Biochemist: What is the starting design, and how does it sit?

Structural biologist: It is an antibody Fv against a Gnk2-homologous domain-containing protein from Linum. All structures and binding effects here are computed predictions, not measurements.

Biochemist: The target sequence is MFAAGLSLCGRGVPQNPKTYFASVEKVLGELVHSTPGKDTFIDKAKSGKVSGAAACYTEKPATCKSCLQHTKARLERCKGSTSGGNFNEVCNMEFWRTGDN

The starting Fv, numbered sequentially along each chain, is VH: DVQLQESGPSLVKPSQTLSLTCSVTGDSITNFAWSWIRKFPGNRLEYMGYVSYSGSTNYNPSLKSRISITRDTSKNQYYLDLNSVTTEDTATYYCANHNLFYWGQGTLVTVSA VL: DIVLTQSPATLSVTPGNSVSLSCRASQSIKLFLHWYQQKSHESPRLLIKFAEILESGIPSRFSGSGSGTDFTLSINSVETEDFGMYFCQQNRSHPYTFGGGTKLEIK

Predicted complex (target, then binder):
Amino acid sequence: MFAAGLSLCGRGVPQNPKTYFASVEKVLGELVHSTPGKDTFIDKAKSGKVSGAAACYTEKPATCKSCLQHTKARLERCKGSTSGGNFNEVCNMEFWRTGDN
Amino acid sequence: DVQLQESGPSLVKPSQTLSLTCSVTGDSITNFAWSWIRKFPGNRLEYMGYVSYSGSTNYNPSLKSRISITRDTSKNQYYLDLNSVTTEDTATYYCANHNLFYWGQGTLVTVSA
Amino acid sequence: DIVLTQSPATLSVTPGNSVSLSCRASQSIKLFLHWYQQKSHESPRLLIKFAEILESGIPSRFSGSGSGTDFTLSINSVETEDFGMYFCQQNRSHPYTFGGGTKLEIK
Repeated sequence: MFAAGLSLCGRGVPQNPKTYFASVEKVLGELVHSTPGKDTFIDKAKSGKVSGAAACYTEKPATCKSCLQHTKARLERCKGSTSGGNFNEVCNMEFWRTGDN
Repeated sequence: DVQLQESGPSLVKPSQTLSLTCSVTGDSITNFAWSWIRKFPGNRLEYMGYVSYSGSTNYNPSLKSRISITRDTSKNQYYLDLNSVTTEDTATYYCANHNLFYWGQGTLVTVSA
Repeated sequence: DIVLTQSPATLSVTPGNSVSLSCRASQSIKLFLHWYQQKSHESPRLLIKFAEILESGIPSRFSGSGSGTDFTLSINSVETEDFGMYFCQQNRSHPYTFGGGTKLEIK
């Protein structure tokens, strides 16, 4: 089990929160699957107006994937924000409005 | 928003223990790991170690016999104790989160007779 | 320990010109390289994380590149507020380490 980690949600509010967060879910879901397959264990993704990034400190792909799944679930608390991040000792994940970062 | 603030004495005598407090606001310290870093005169930065979300610790081997990092979850604070200091321990001390993305303001500690 | 070597130690520049700062790691740190700015009497300010990702609130004139052992921080059209110390830092392997810094100063 992974620690909850440090969670930060941005103060920005998207014009259409439902559509925006659907794009967030897509970006973070892509990162959960793609990042464990990178030799760097770091990846970025973009969908619509949303960009995101993920990194794993572990070199074990299964552990990386499990941590990113946990981290993605924690970012549900940032629903309604244009940006958010969750950071723990094993992995981290964040999203933002494309162009803001 | 998470904020970190160092506090403690600005002057410590050689052979004493340097003790600092980091106060964390905006999140519970049990949710992440927390680090201490110091910056020597001449701009050299040194990572000192961390206390994990579970309370376990990892110390820079260069400090292992002298360093202790602890926490008080009820006060949302974590602490640095550095034993047997010398003038070479004069530095600005920073608290930060584990990945070092969020830092406190720093506190200068001078070790002098 | 992973040694990070920054060059040059001091870089004098006229505002409006562009500069590049180098950080070289003693072994591969993949993309686990971060750049900080530190002005006098302030704590370090994160600029770039994971070699190339700009931190929120940092001007777009800052950019980072590199992977493995060779990394570059670029500042396009230096402004007067950019003068100060720049550090690279790795968090690939414990203990985390910092470069020796590059001082960016007015020419």

Structural biologist: Heavy-chain loops cover target G5, L6, F87 and E89. Light-chain aromatics lie against target I42 and Y57, while light-chain K49, E52 and R92 form salt bridges with target E94, K44 and E59, respectively.

Biochemist: What does light-chain R92→K do?

Structural biologist: Predicted binding is essentially unchanged. Lysine keeps the salt bridge to target E59 but loses arginine's packing there and its hydrogen bond to the target Y57 backbone. The charge seems sufficient. We keep the starting design.

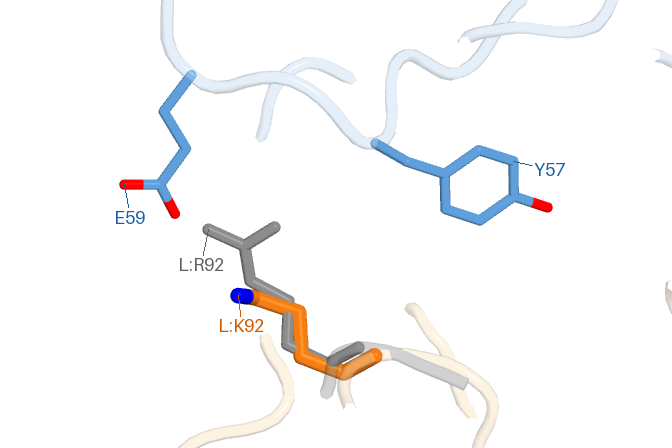
Light-chain R92→K near target Y57 and E59, with old side chains gray, new ones orange and target residues blue. Each close-up shows one of several predicted models, with close polar atoms joined by dashes; only those that persist from model to model count as bonds in the text.

Biochemist: And light-chain F32→Y with N91→L?

Structural biologist: Predicted affinity falls sharply. F32 packs against target I42, C56 and Y57, and N91 hydrogen-bonds to Y57. The mutant has no reliable pose to compare, and neither edit is kept.

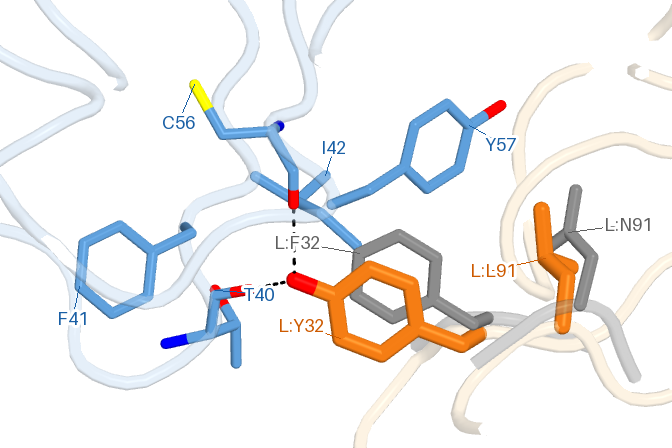
Light-chain F32→Y and N91→L near target I42, C56 and Y57.

Biochemist: How about heavy-chain N99→L with light-chain E52→T?

Structural biologist: This mutant is a poorer predicted binder. Leucine packs against target Y57 and F87, which asparagine only grazes, but threonine gives up the salt bridge to target K44. That loss may outweigh the packing, so both edits go.

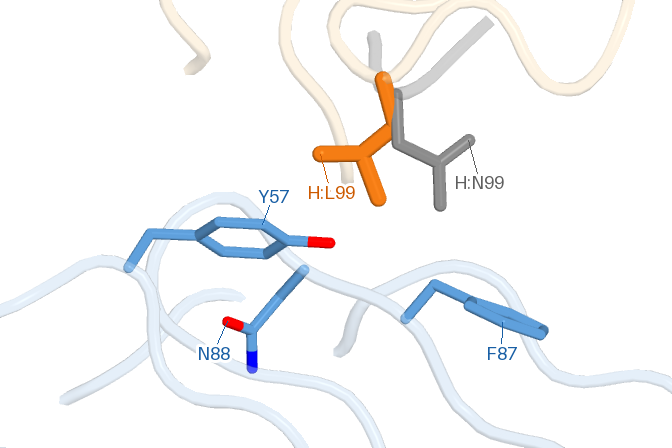
Heavy-chain N99→L near target Y57, F87 and N88.

Biochemist: What about light-chain E52→R with N91→V?

Structural biologist: Predicted binding is greatly reduced, and the pose is uncertain. Arginine could repel target K44, and valine's side chain cannot hydrogen-bond to target Y57. Either could matter; neither stays.

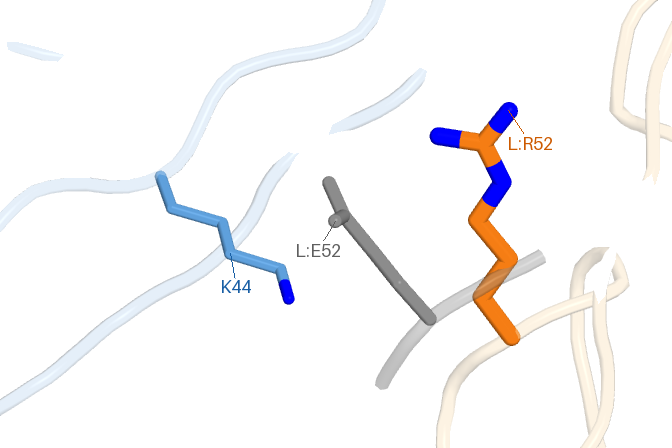
Light-chain E52→R beside target K44.

Biochemist: Next, heavy-chain F32→N with N99→R?

Structural biologist: Predicted affinity rises, and this becomes the working design. Phenylalanine packs against target G5, L6, F87 and N88, whereas asparagine retains G5. Arginine packs on target Y57 and hydrogen-bonds to the E89 backbone. Its reach plausibly helps, although the edits share the credit.

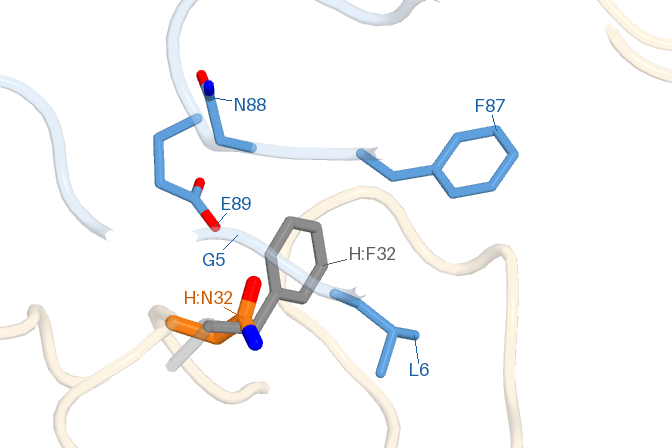
Heavy-chain F32→N near target G5, L6 and F87.

Biochemist: And heavy-chain F101→Y with light-chain L54→Y?

Structural biologist: The pair is predicted to destabilize the complex severely and is dropped. Heavy-chain 101 still packs on target F87, and light-chain 54 on target N101, so the contacts don't explain it.

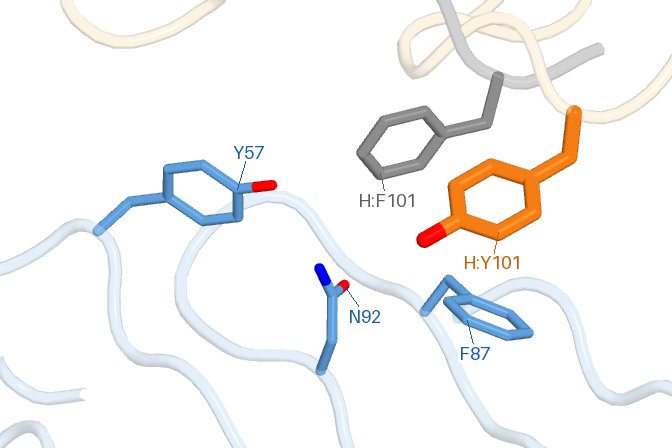
Heavy-chain F101→Y near target Y57, F87 and N92.

Biochemist: What happens with heavy-chain A33→G?

Structural biologist: Predicted binding is improved, and glycine joins the working design. Both residues hydrogen-bond to target E89 through their backbone. Removing the methyl may let the loop settle more comfortably, though the contacts show no difference.

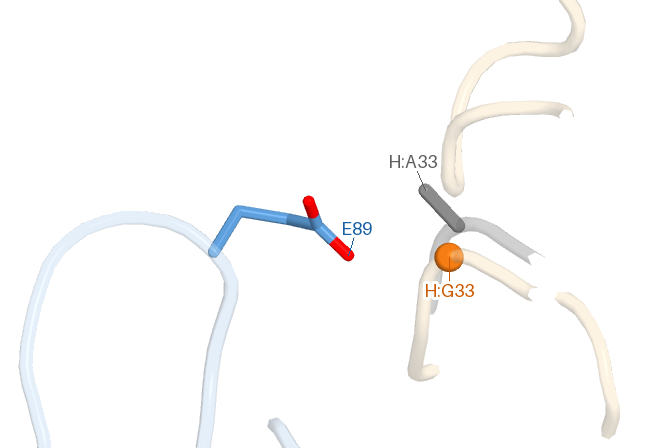
Heavy-chain A33→G beside target E89.

Biochemist: Then heavy-chain N32→D with light-chain N91→R?

Structural biologist: They are predicted to impair binding heavily, leaving no dependable pose. In the working design, which stands, N32 packs on target G5 and L6 and hydrogen-bonds to the L6 backbone. Aspartate lacks its amide donor, while arginine might crowd target Y57.

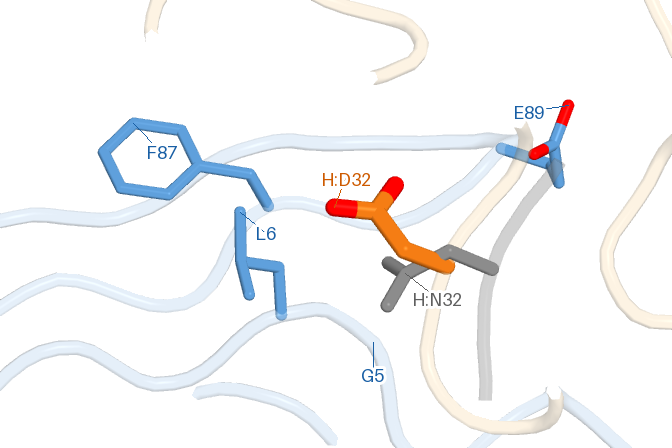
Heavy-chain N32→D, laid onto the earlier pose, near target G5, L6, F87 and E89.

Biochemist: Light-chain L54→F?

Structural biologist: Predicted affinity holds about level. Both residues pack against target N101 and hydrogen-bond to it through their backbone, so the ring apparently adds little. Leucine stays.

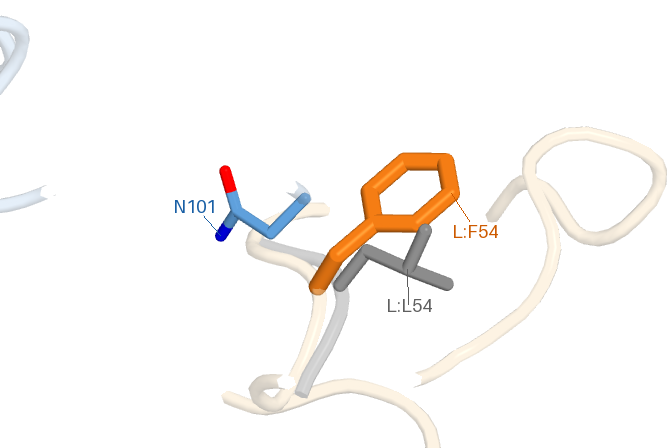
Light-chain L54→F beside target N101.

Biochemist: What does heavy-chain H98→M do?

Structural biologist: Predicted affinity falls. Histidine packs against and hydrogen-bonds to target E89, while methionine makes no lasting contact. The backbone hydrogen bond from heavy-chain N31 to target G5 also disappears. These losses probably cost more than neighboring gains repay, so histidine remains.

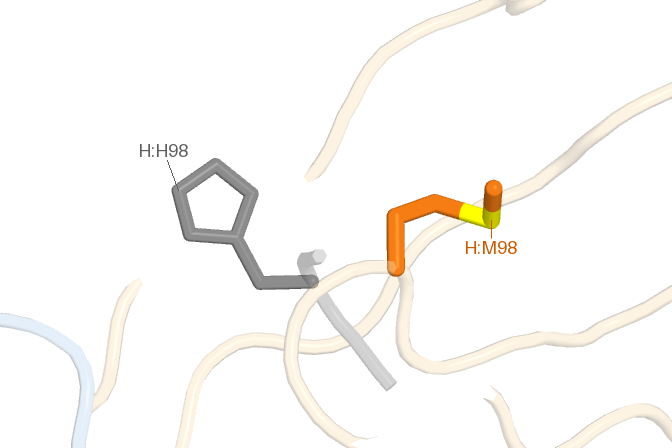
Heavy-chain H98→M, with the old binder laid onto the new pose.

Biochemist: And light-chain N91→L alone?

Structural biologist: Predicted binding is about the same, so it isn't adopted. Packing on target Y57 replaces the hydrogen bond. This tolerance casts suspicion on light-chain F32→Y in the earlier pair, although the background differs.

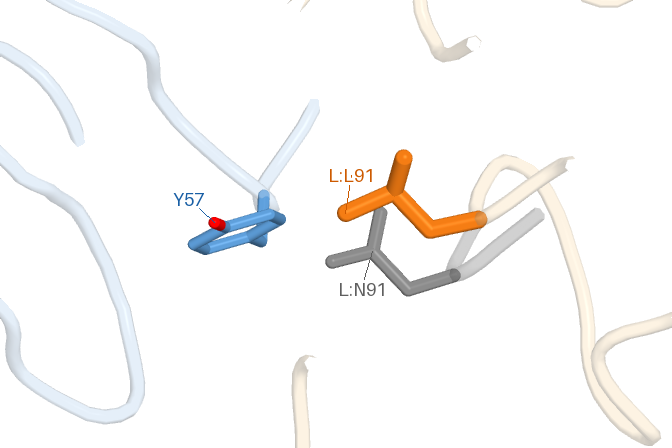
Light-chain N91→L beside target Y57.

Biochemist: How about light-chain L31→R with L54→Y?

Structural biologist: Predicted affinity hardly moves, and the working design stands. Arginine keeps leucine's packing on target I42 but loses T40. Tyrosine packs on target N101 without the backbone hydrogen bond. Its tolerance here suggests that heavy-chain F101→Y was the costlier edit earlier.

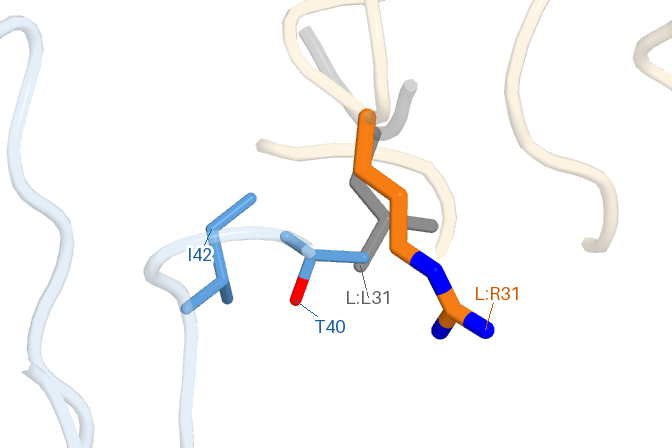
Light-chain L31→R near target T40 and I42.

Biochemist: What about heavy-chain D27→R with G33→F?

Structural biologist: This is a far poorer predicted binder, with no trustworthy pose, and is set aside. D27 packs on target L6, and G33 lies against target E89. A ring might not fit there, but the charge reversal could also contribute.

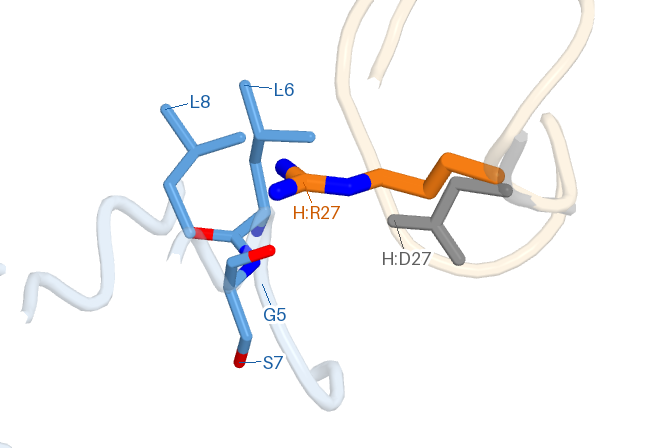
Heavy-chain D27→R, laid onto the earlier pose, near target G5, L6, S7 and L8.

Biochemist: Heavy-chain N32→R?

Structural biologist: Predicted binding is drastically reduced, so asparagine stays. The mutant cannot be placed reliably. Since phenylalanine fits here in the starting design, size alone seems an unlikely cause; a long, charged side chain may sit badly beside target G5 and L6.

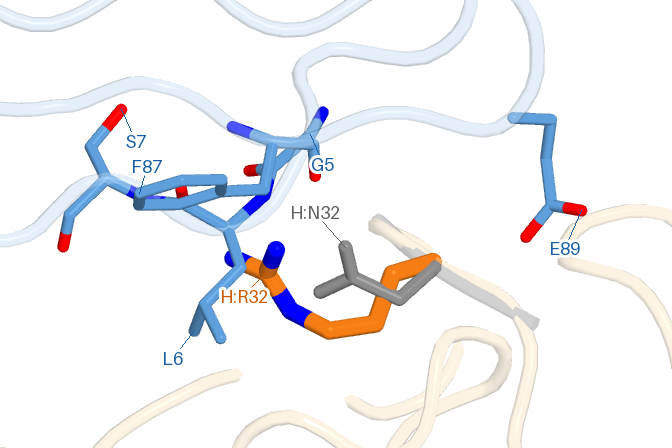
Heavy-chain N32→R, laid onto the earlier pose, near target G5, L6, F87 and E89.

Biochemist: And heavy-chain H98→M with light-chain N91→D?

Structural biologist: Together they are predicted to stabilize the complex, and both enter the working design. Aspartate keeps the hydrogen bond to target Y57 and adds packing. Methionine again gives up target E89, but heavy-chain S52 and the Y53 backbone now hydrogen-bond to it. Because methionine alone is unfavorable, the gain probably comes from aspartate or the combination.

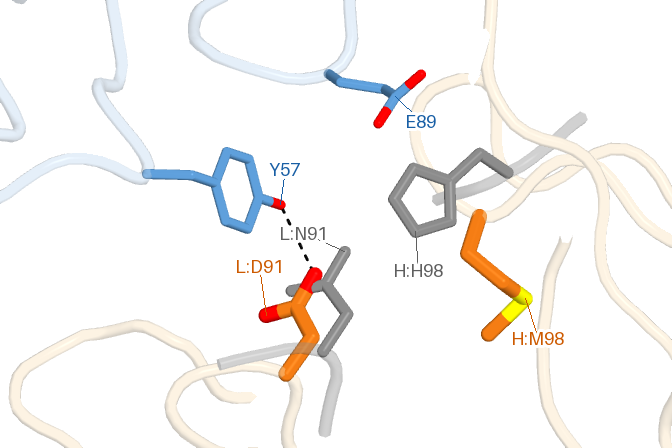
Light-chain N91→D and heavy-chain H98→M with target Y57 and E89.

Biochemist: What does heavy-chain W34→M do?

Structural biologist: Predicted affinity falls steeply, so tryptophan is retained. Neither residue steadily touches the target, yet heavy-chain D27, N31 and N32 lose contacts with target L6, G5 and F87, respectively. Tryptophan probably supports their loop from within.

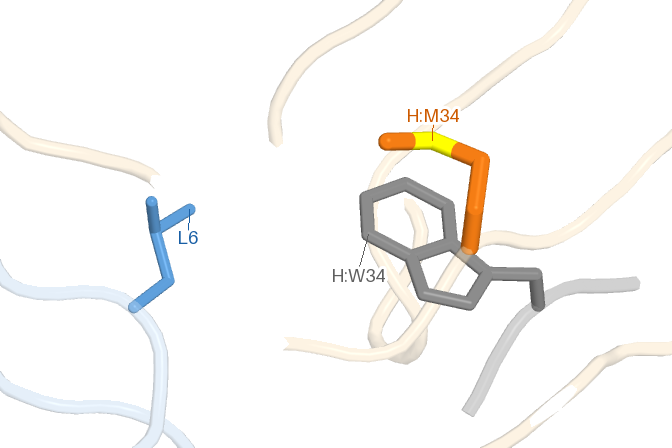
Heavy-chain W34→M with target L6.

Biochemist: How about heavy-chain R99→V with light-chain D91→G?

Structural biologist: The pair is predicted to impair binding and is not kept. Valine packs on target F87, N88 and E89 but lacks arginine's Y57 contact and hydrogen bond to the E89 backbone. Glycine also lets go of Y57, so either edit could contribute.

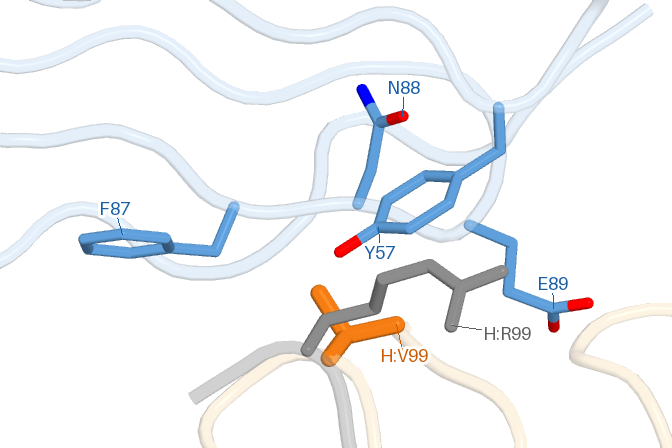
Heavy-chain R99→V near target Y57, F87, N88 and E89.

Biochemist: And heavy-chain R99→S?

Structural biologist: Predicted binding is greatly reduced. Arginine spans target Y57, N88 and E89, whereas serine merely brushes F87. Heavy-chain S52 also loses its hydrogen bond to E89. Serine seems too small to fill this space, and arginine stays.

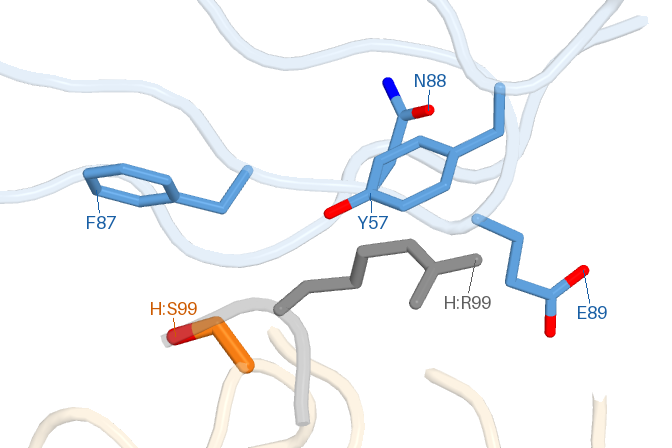
Heavy-chain R99→S near target Y57, F87, N88 and E89.

Biochemist: Which design is best overall?

Structural biologist: The one carrying heavy-chain F32→N, A33→G, H98→M and N99→R with light-chain N91→D. It is a far better predicted binder than the start, with a confidently modelled interface.

Its sequence is VH: DVQLQESGPSLVKPSQTLSLTCSVTGDSITNNGWSWIRKFPGNRLEYMGYVSYSGSTNYNPSLKSRISITRDTSKNQYYLDLNSVTTEDTATYYCANMRLFYWGQGTLVTVSA VL: DIVLTQSPATLSVTPGNSVSLSCRASQSIKLFLHWYQQKSHESPRLLIKFAEILESGIPSRFSGSGSGTDFTLSINSVETEDFGMYFCQQDRSHPYTFGGGTKLEIK

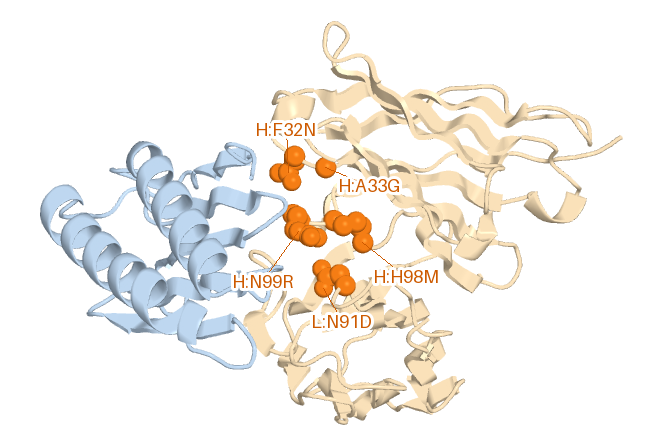
The final complex, target pale blue and binder pale orange, with side chains that differ from the start as orange spheres.

Biochemist: So what does this target want from a binder?

Structural biologist: The predictions favor close engagement of target Y57 and E89. Heavy-chain R99 reaches both, light-chain D91 hydrogen-bonds to Y57, and heavy-chain G33, S52 and Y53 supply hydrogen bonds to E89. A neutral amide suits heavy-chain 32, with W34 apparently bracing that loop.

Around this center, the favored design puts nonpolar side chains against target L6, F87 and I42, including heavy-chain L100 and light-chain F32 and F50. It matches target K44 with an acid at light-chain 52, and target E94 and E59 with bases at light-chain 49 and 92. Light-chain 54 tolerates larger rings.

The predictions argue against serine at heavy-chain 99, arginine at heavy-chain 32 and methionine at heavy-chain 34, or at 98 without light-chain D91. On weaker evidence from paired edits, they also discourage bulk at heavy-chain 33, added hydroxyls on heavy-chain F101 or light-chain F32, and losing the acid opposite target K44.